The target is an SRPBCC family protein from Mycobacterium.

Target sequence: MDTDAVMQHQIGGTMTDQNAEAVDPSIFTTHPHRLVFEALIAAPVEKVFDAVAAHPETWHRWYPMVGKNCRYTTPPPHGVGSERYITSFGWTIRERIIVWDEPNRWAFYVLPGQLPGQAFAEDYRFEPAEGKTRFTWTVAIEGSRAAHFGMSITGGPVFRRAATRLERELTTKSA

Starting binder sequence: DISFYFFYNRRKGGRTNVTIYFFDENGKFKAKFPFSFDEDDDDDLFRFVASAFEAYEEVLRRR

All structures and binding effects here are computed rather than measured, so they may be mistaken.

## Mutant 1

Asp1His + Phe6His is predicted to be advantageous and becomes the incumbent, the best design so far and the base for further mutations. At the binder's N-terminus, Asp1 forms a salt bridge with target Arg145, which His1 only grazes. On the first strand, His6 keeps Phe6's contact with target Ile153 but loses Ser152. These lost contacts do not explain the gain.

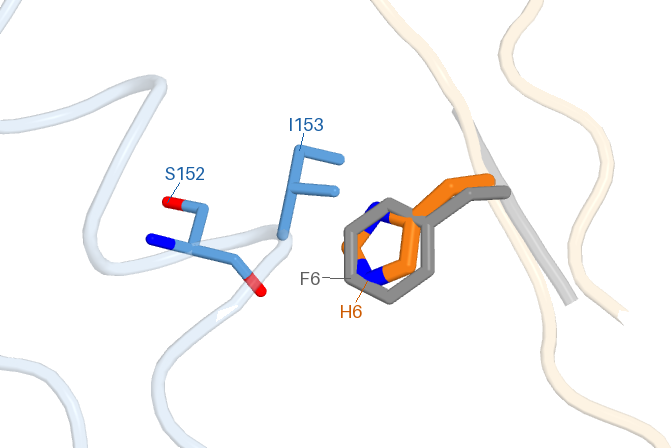
Phe6His beside target Ser152 and Ile153, with the old side chain gray, the new one orange and target residues blue. Dashes in these pictures mark polar contacts in a single prediction; the text follows the consensus of the predictions, so the two can differ.

## Mutant 2

Asp38Asn + Ala52Val is predicted to be beneficial and is carried forward. Loop position 38 has no lasting target contact in either form. In the binder's helix, Ala52 hardly reaches target Phe149, Ile153 and Thr154, whereas valine rests against them. Filling this largely nonpolar space plausibly helps, although binder Phe48 loses target Ile153 and binder Phe53 loses target Phe149.

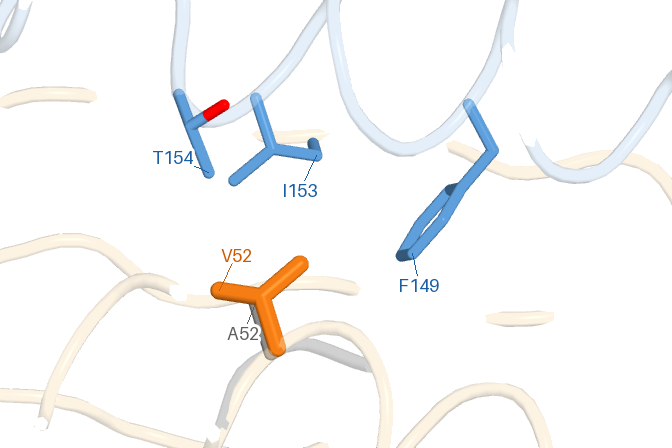
Ala52Val with target Phe149, Ile153 and Thr154.

## Mutant 3

His1Phe + Phe37Ile is predicted to be severely damaging. In the incumbent, His1 now lies against target Arg145, and Phe37 on the third strand covers target Pro157. The mutant cannot be placed reliably on the target, so its contacts are unknown. Aromatic rings stack well on proline, but either mutation could be responsible.

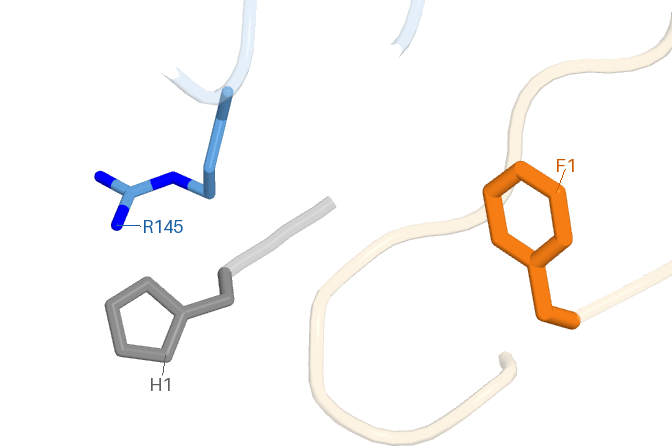
His1Phe near target Arg145, with the mutant overlaid on the incumbent's pose.

## Mutant 4

Phe4Tyr + Glu39Tyr is predicted to be deleterious. On the first strand, Tyr4 retains the ring contacts with target Phe149 and Ile153 and now hydrogen-bonds to Ser152. Loop residue Tyr39 stays on target Pro157, trades a salt bridge with Arg160 for packing and a hydrogen bond, and adds a backbone hydrogen bond to Arg161. Losing a negative charge beside these arginines may outweigh the additions.

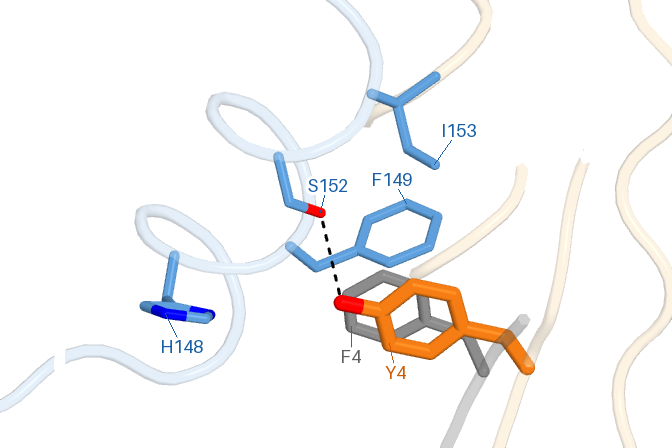
Phe4Tyr with target His148, Phe149, Ser152 and Ile153.

## Mutant 5

Tyr8Glu + Phe37Met is predicted to be neutral, so the incumbent stays. Tyr8, on the first strand, touches target Pro157 and hydrogen-bonds to the Ile153 backbone; glutamate does neither. Met37 preserves the contact with target Pro157. Meanwhile, binder Phe4 leaves the interface, binder Tyr5 engages target Phe149 and Ser152, and binder Ile2 gains a backbone hydrogen bond to target Arg145. This rearrangement may offset the losses.

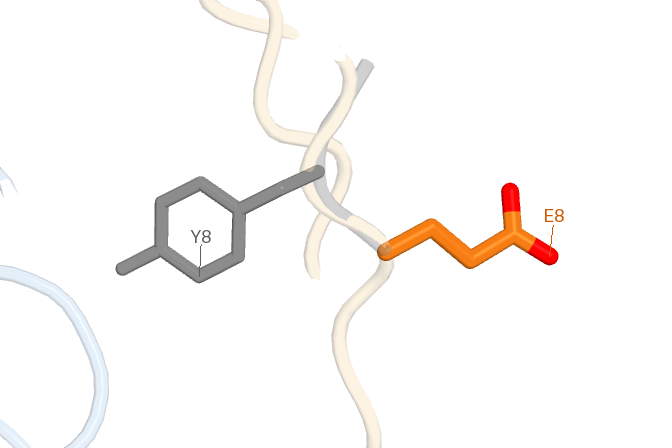
Tyr8Glu, with the incumbent overlaid on the new pose and no target residue near enough to draw.

## Mutant 6

Glu39Gln + Leu45Glu is predicted to be strongly deleterious, and no dependable complex emerges. The first mutation removes the charge that pairs with target Arg160. The second replaces a helix leucine nestled among target Pro64, Pro157, Val158 and Arg161. Burying a carboxylate in such mostly nonpolar surroundings is usually costly, though the two effects cannot be separated here.

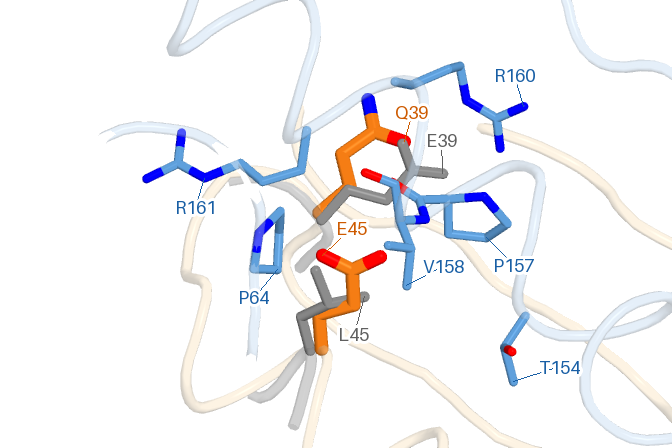
Leu45Glu + Glu39Gln overlaid on the incumbent's pose, with target Pro64, Thr154, Pro157, Val158, Arg160 and Arg161.

## Mutant 7

Ile2Asp + Phe4Tyr + Asp40Asn is predicted to be advantageous, giving a new incumbent. Position 2 has no stable target contact before or after. Loop residue Asn40 keeps the backbone hydrogen bond to target Arg161 but gives up the salt bridge.

The larger change is along the first strand. Tyr4 leaves the site that Phe4 held, and its neighbor Tyr5 settles on target Phe149 and Ile153, hydrogen-bonding to Ser152. Binder His6 and Tyr8 lose their contacts. The gain may come from this new arrangement, but no single mutation can be credited.

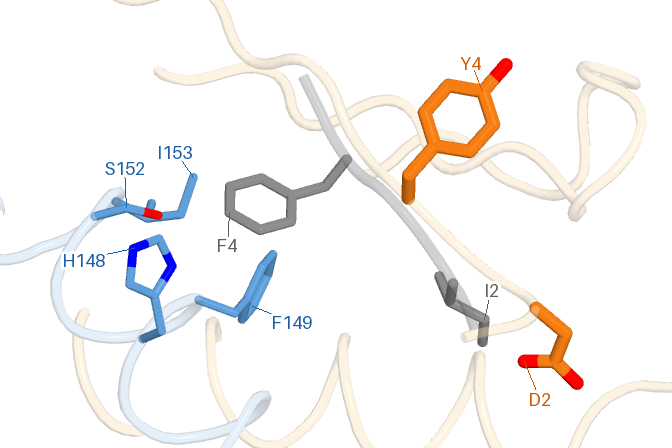
Phe4Tyr + Ile2Asp with target His148, Phe149, Ser152 and Ile153.

## Mutant 8

Arg11Leu + Asn40Asp is predicted to be damaging. Binder Arg11, on the first strand, lies against target Arg160 despite their like charges, and leucine loses that contact. Asp40 restores the salt bridge to target Arg161. Both changes look electrostatically favorable, but binder Tyr4 also displaces Tyr5 from target Phe149, Ser152 and Ile153, which may matter more.

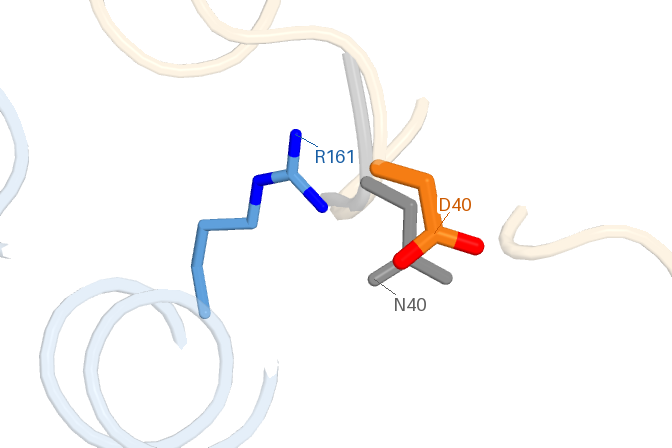
Asn40Asp beside target Arg161.

## Mutant 9

Arg11Leu + Val49Ile is predicted to be deleterious. In the helix, Ile49 touches target Met65 and Thr154 just as valine does. Leu11 again loses target Arg160, and binder Tyr4 again takes Tyr5's place. The repetition casts suspicion on Arg11Leu, although it has not been tested alone.

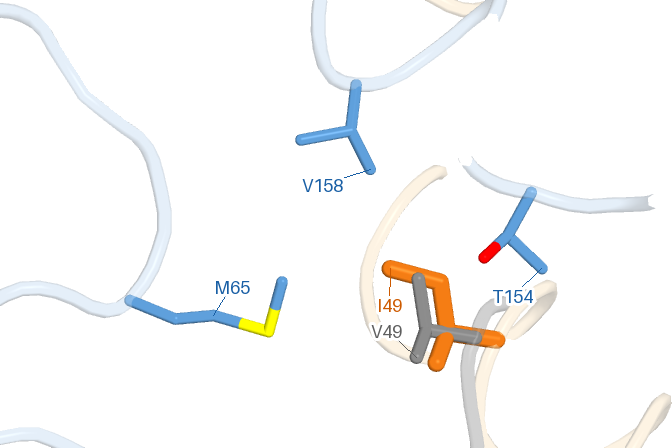
Val49Ile with target Met65, Thr154 and Val158.

## Mutant 10

Phe48Leu + Tyr56Phe, both in the helix, is predicted to be highly damaging. Leu48 still meets target Thr154, while Phe56 keeps target Ala146 and Phe149 and adds Arg145. However, the whole binder moves. Its Asp2 and Phe53 gain target Arg145 and Ala146, but its Tyr5, Glu39 and Leu45 lose target Ile153, Pro157 and Pro64, respectively. Conservative substitutions can apparently disturb packing far away.

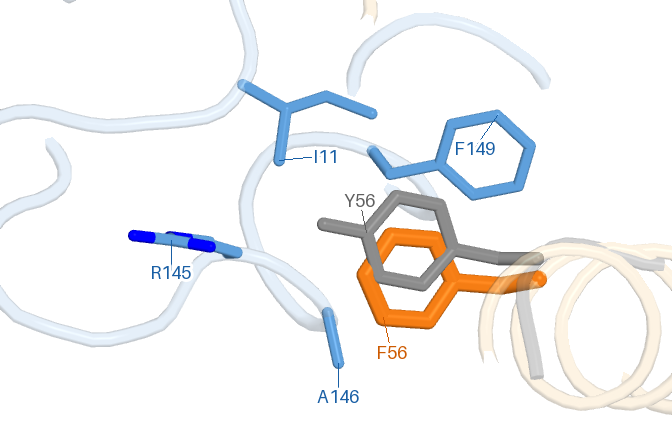
Tyr56Phe with target Ile11, Arg145, Ala146 and Phe149, the incumbent overlaid on the new pose.

## Mutant 11

Asn9Glu + Ala50Ile is predicted to be beneficial, and both mutations enter the incumbent. Neither original residue holds a target contact. Glu9, on the first strand, forms a salt bridge with target Arg160, while Ile50 in the helix just brushes target Phe89. Binder Asp2 also packs and forms a salt bridge with target Arg145. Better charge pairing with these arginines is a likely explanation.

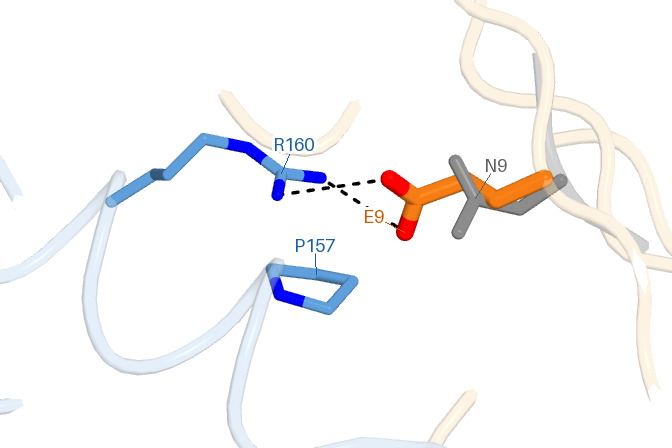
Asn9Glu with target Pro157 and Arg160.

## Mutant 12

Thr16Gln + Phe46Trp is predicted to be damaging. On the second strand, Thr16 skims target Arg160, and glutamine adds only a glancing touch on Pro157. In the helix, Trp46 keeps phenylalanine's partners, target Met65 and Phe89. Yet the binder shifts, perhaps to fit the larger ring, separating its Asp2 from target Arg145 and its Tyr5 from target Phe149.

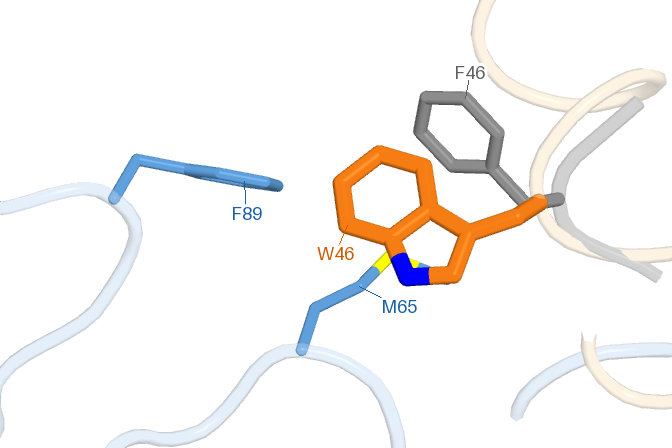
Phe46Trp with target Met65 and Phe89.

## Mutant 13

Glu9Trp + Ile20Met + Asp42Gln is predicted to be severely deleterious. Trp9 exchanges the salt bridge to target Arg160 for packing against Ile153 and Pro157. Met20, on the second strand, keeps target Phe149 but loses Ile153. In the helix, Gln42 reduces the salt bridges with target Arg161 and Arg165 to hydrogen bonds. The binder repositions, and its Tyr5 loses target Ser152 and Ile153. Removing acids from this basic patch probably contributes.

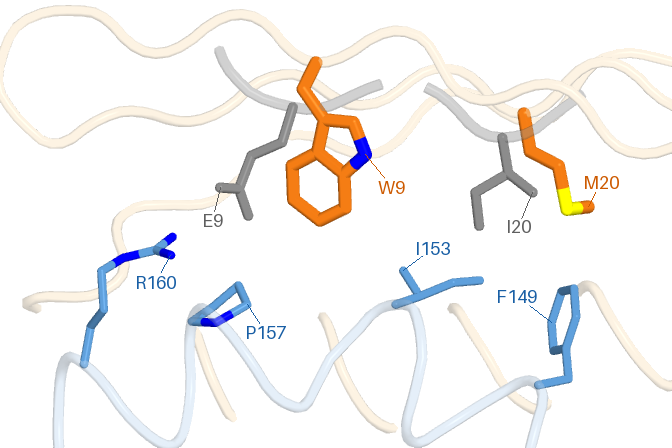
Glu9Trp + Ile20Met with target Phe149, Ile153, Pro157 and Arg160.

## Mutant 14

Asp2Leu + Phe46Leu is predicted to be tolerated, but is not carried forward. Leu2 replaces the packing and salt bridge at target Arg145 with a backbone hydrogen bond, and Leu46 still reaches target Met65 and Phe89. Neither the charge at position 2 nor the ring at 46 appears essential.

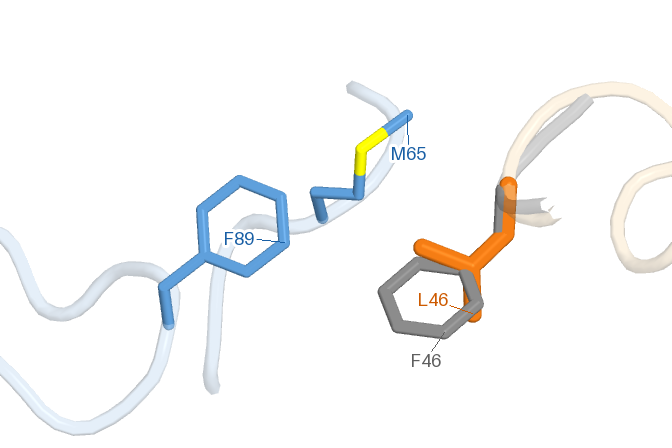
Phe46Leu with target Met65 and Phe89.

## Mutant 15

Tyr5Arg + Asp42Glu is predicted to be very damaging. The longer Glu42 preserves the salt bridges to target Arg161 and Arg165 and also leans on Arg161. Arg5 abandons target Phe149, Ser152 and Ile153, a surface better suited to a ring than a charge. Binder Tyr4 partly fills in, but binder Asp2 and Phe7 lose target Arg145 and Ser152, respectively. Losing Tyr5 seems the likelier cause.

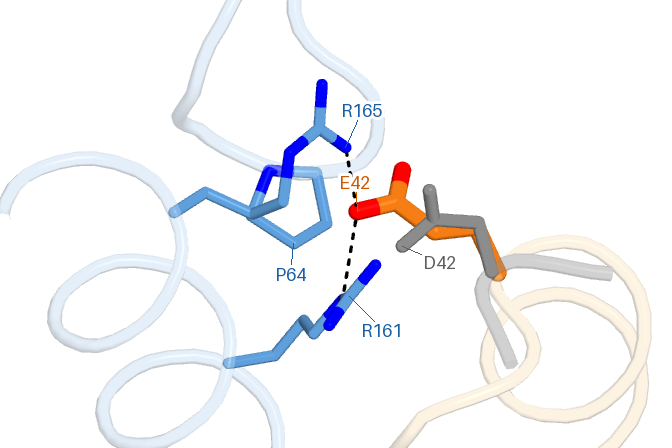
Asp42Glu with target Pro64, Arg161 and Arg165.

## Mutant 16

Phe22Tyr + Val49Ile is predicted to be neutral, leaving the incumbent unchanged. On the second strand, Tyr22 loses phenylalanine's contact with target Phe149. Ile49 keeps target Met65 and Thr154 and extends to Val158. The loss and gain may cancel, or both may matter little.

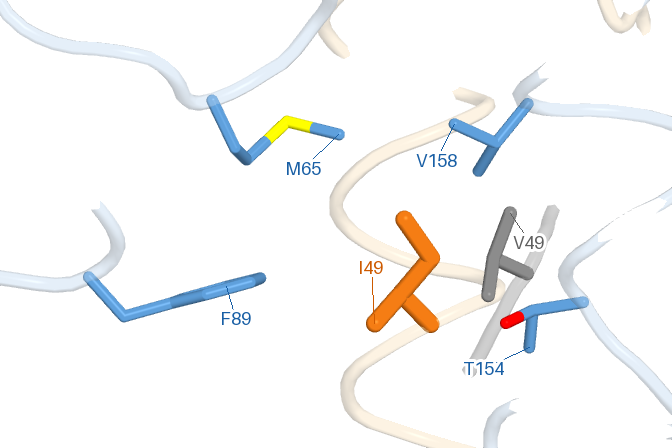
Val49Ile with target Met65, Phe89, Thr154 and Val158.

## Mutant 17

Tyr5Lys + Ile20Arg + Phe48His is predicted to be strongly deleterious, with no trustworthy placement of the binder. In the incumbent, Tyr5 and Ile20 cover target Phe149 and Ile153, and Phe48 meets target Thr154. Charged or more polar replacements probably suit this hydrophobic surface poorly and may also unsettle the binder's fold.

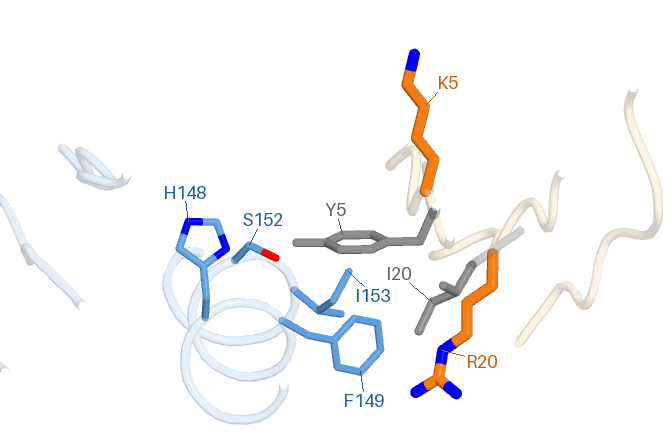
Tyr5Lys + Ile20Arg overlaid on the incumbent's pose, with target His148, Phe149, Ser152 and Ile153.

## Mutant 18

Phe7Thr + Phe48Leu is predicted to be severely damaging. Phe7, on the first strand, lies against target Ser152 and Ile153, and the smaller threonine loses both. Leu48 keeps target Thr154, but the binder moves: its Tyr4 replaces Tyr5 on target Phe149, and its Asp2 loses target Arg145. As in mutant 10, Phe48Leu accompanies a shift, suggesting that this ring helps seat the binder.

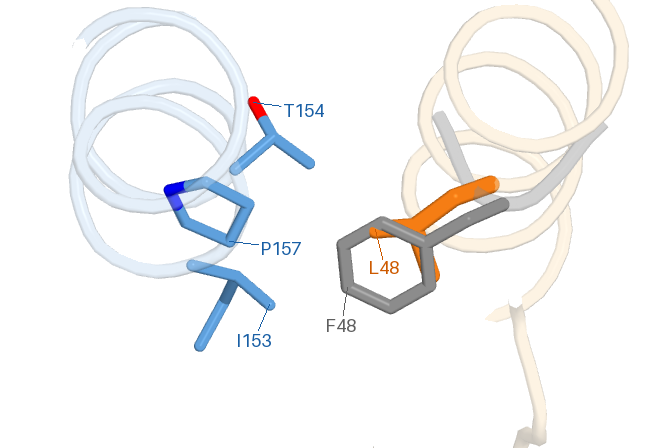
Phe48Leu with target Ile153, Thr154 and Pro157.

## Mutant 19

Asp2Ile + Tyr5His is predicted to be deleterious. Ile2 loses target Arg145, and His5 holds none of tyrosine's contacts. Binder Tyr4 moves onto target Phe149 and hydrogen-bonds to His148 and Ser152, while binder Phe7 and Glu9 disengage. Since mutant 14 tolerates a nonpolar residue at position 2, Tyr5His is the stronger suspect.

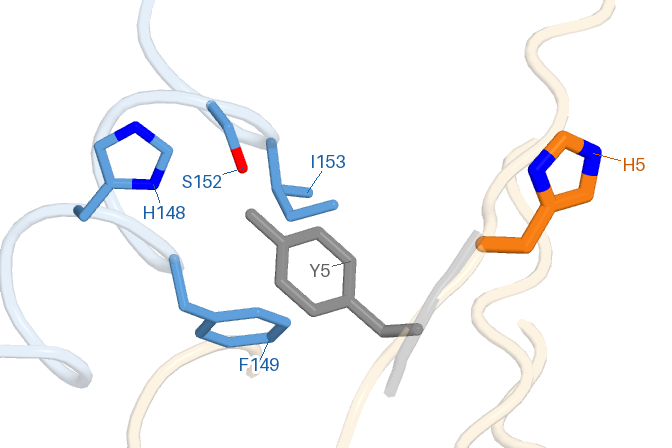
Tyr5His with target His148, Phe149, Ser152 and Ile153.

## What the predictions favor

The best design overall is mutant 11, predicted to be strongly advantageous relative to the start. It carries Asp1His + Ile2Asp + Phe4Tyr + Phe6His + Asn9Glu + Asp38Asn + Asp40Asn + Ala50Ile + Ala52Val.

Final binder sequence: HDSYYHFYERRKGGRTNVTIYFFDENGKFKAKFPFSFNENDDDDLFRFVISVFEAYEEVLRRR

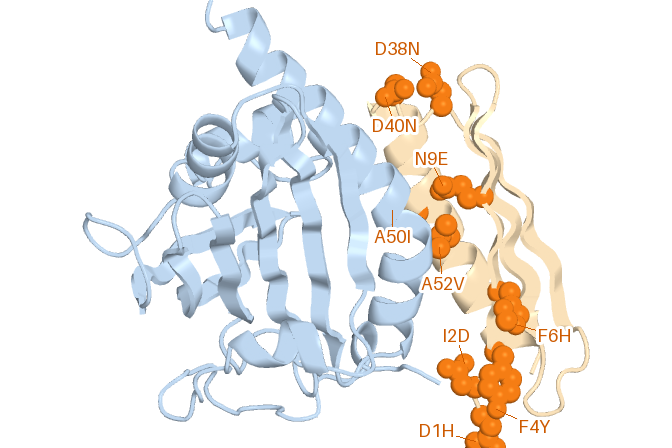
The final complex, with the target pale blue, the binder pale orange and side chains that differ from the start as orange spheres.

The predictions favor aromatic and nonpolar cover for the target helix around Phe149, Ile153 and Thr154. The binder's strands supply Tyr5, Phe7 and Ile20, with Tyr5 also hydrogen-bonding to target Ser152, and its helix supplies Phe48, Val52 and Tyr56. Binder Phe37 and Leu45 extend this cover to target Pro157. Near target Met65 there is some latitude: phenylalanine or leucine at binder position 46, and probably valine or isoleucine at 49.

Beside this patch, the predictions favor acids facing arginines: binder Glu9 and Glu39 at target Arg160, and binder Asp42 at target Arg161 and Arg165. Salt bridges from binder positions 2 and 40 appear dispensable.

Because the mutations come in groups, individual warnings remain inferences. The predictions argue against placing charges at binder positions 5, 20 or 45, removing the acids at 9, 39 or 42, shrinking Phe7 or Phe48, and enlarging Phe46. They also disfavor changes that displace binder Tyr5 from the target, even when the local chemistry looks attractive.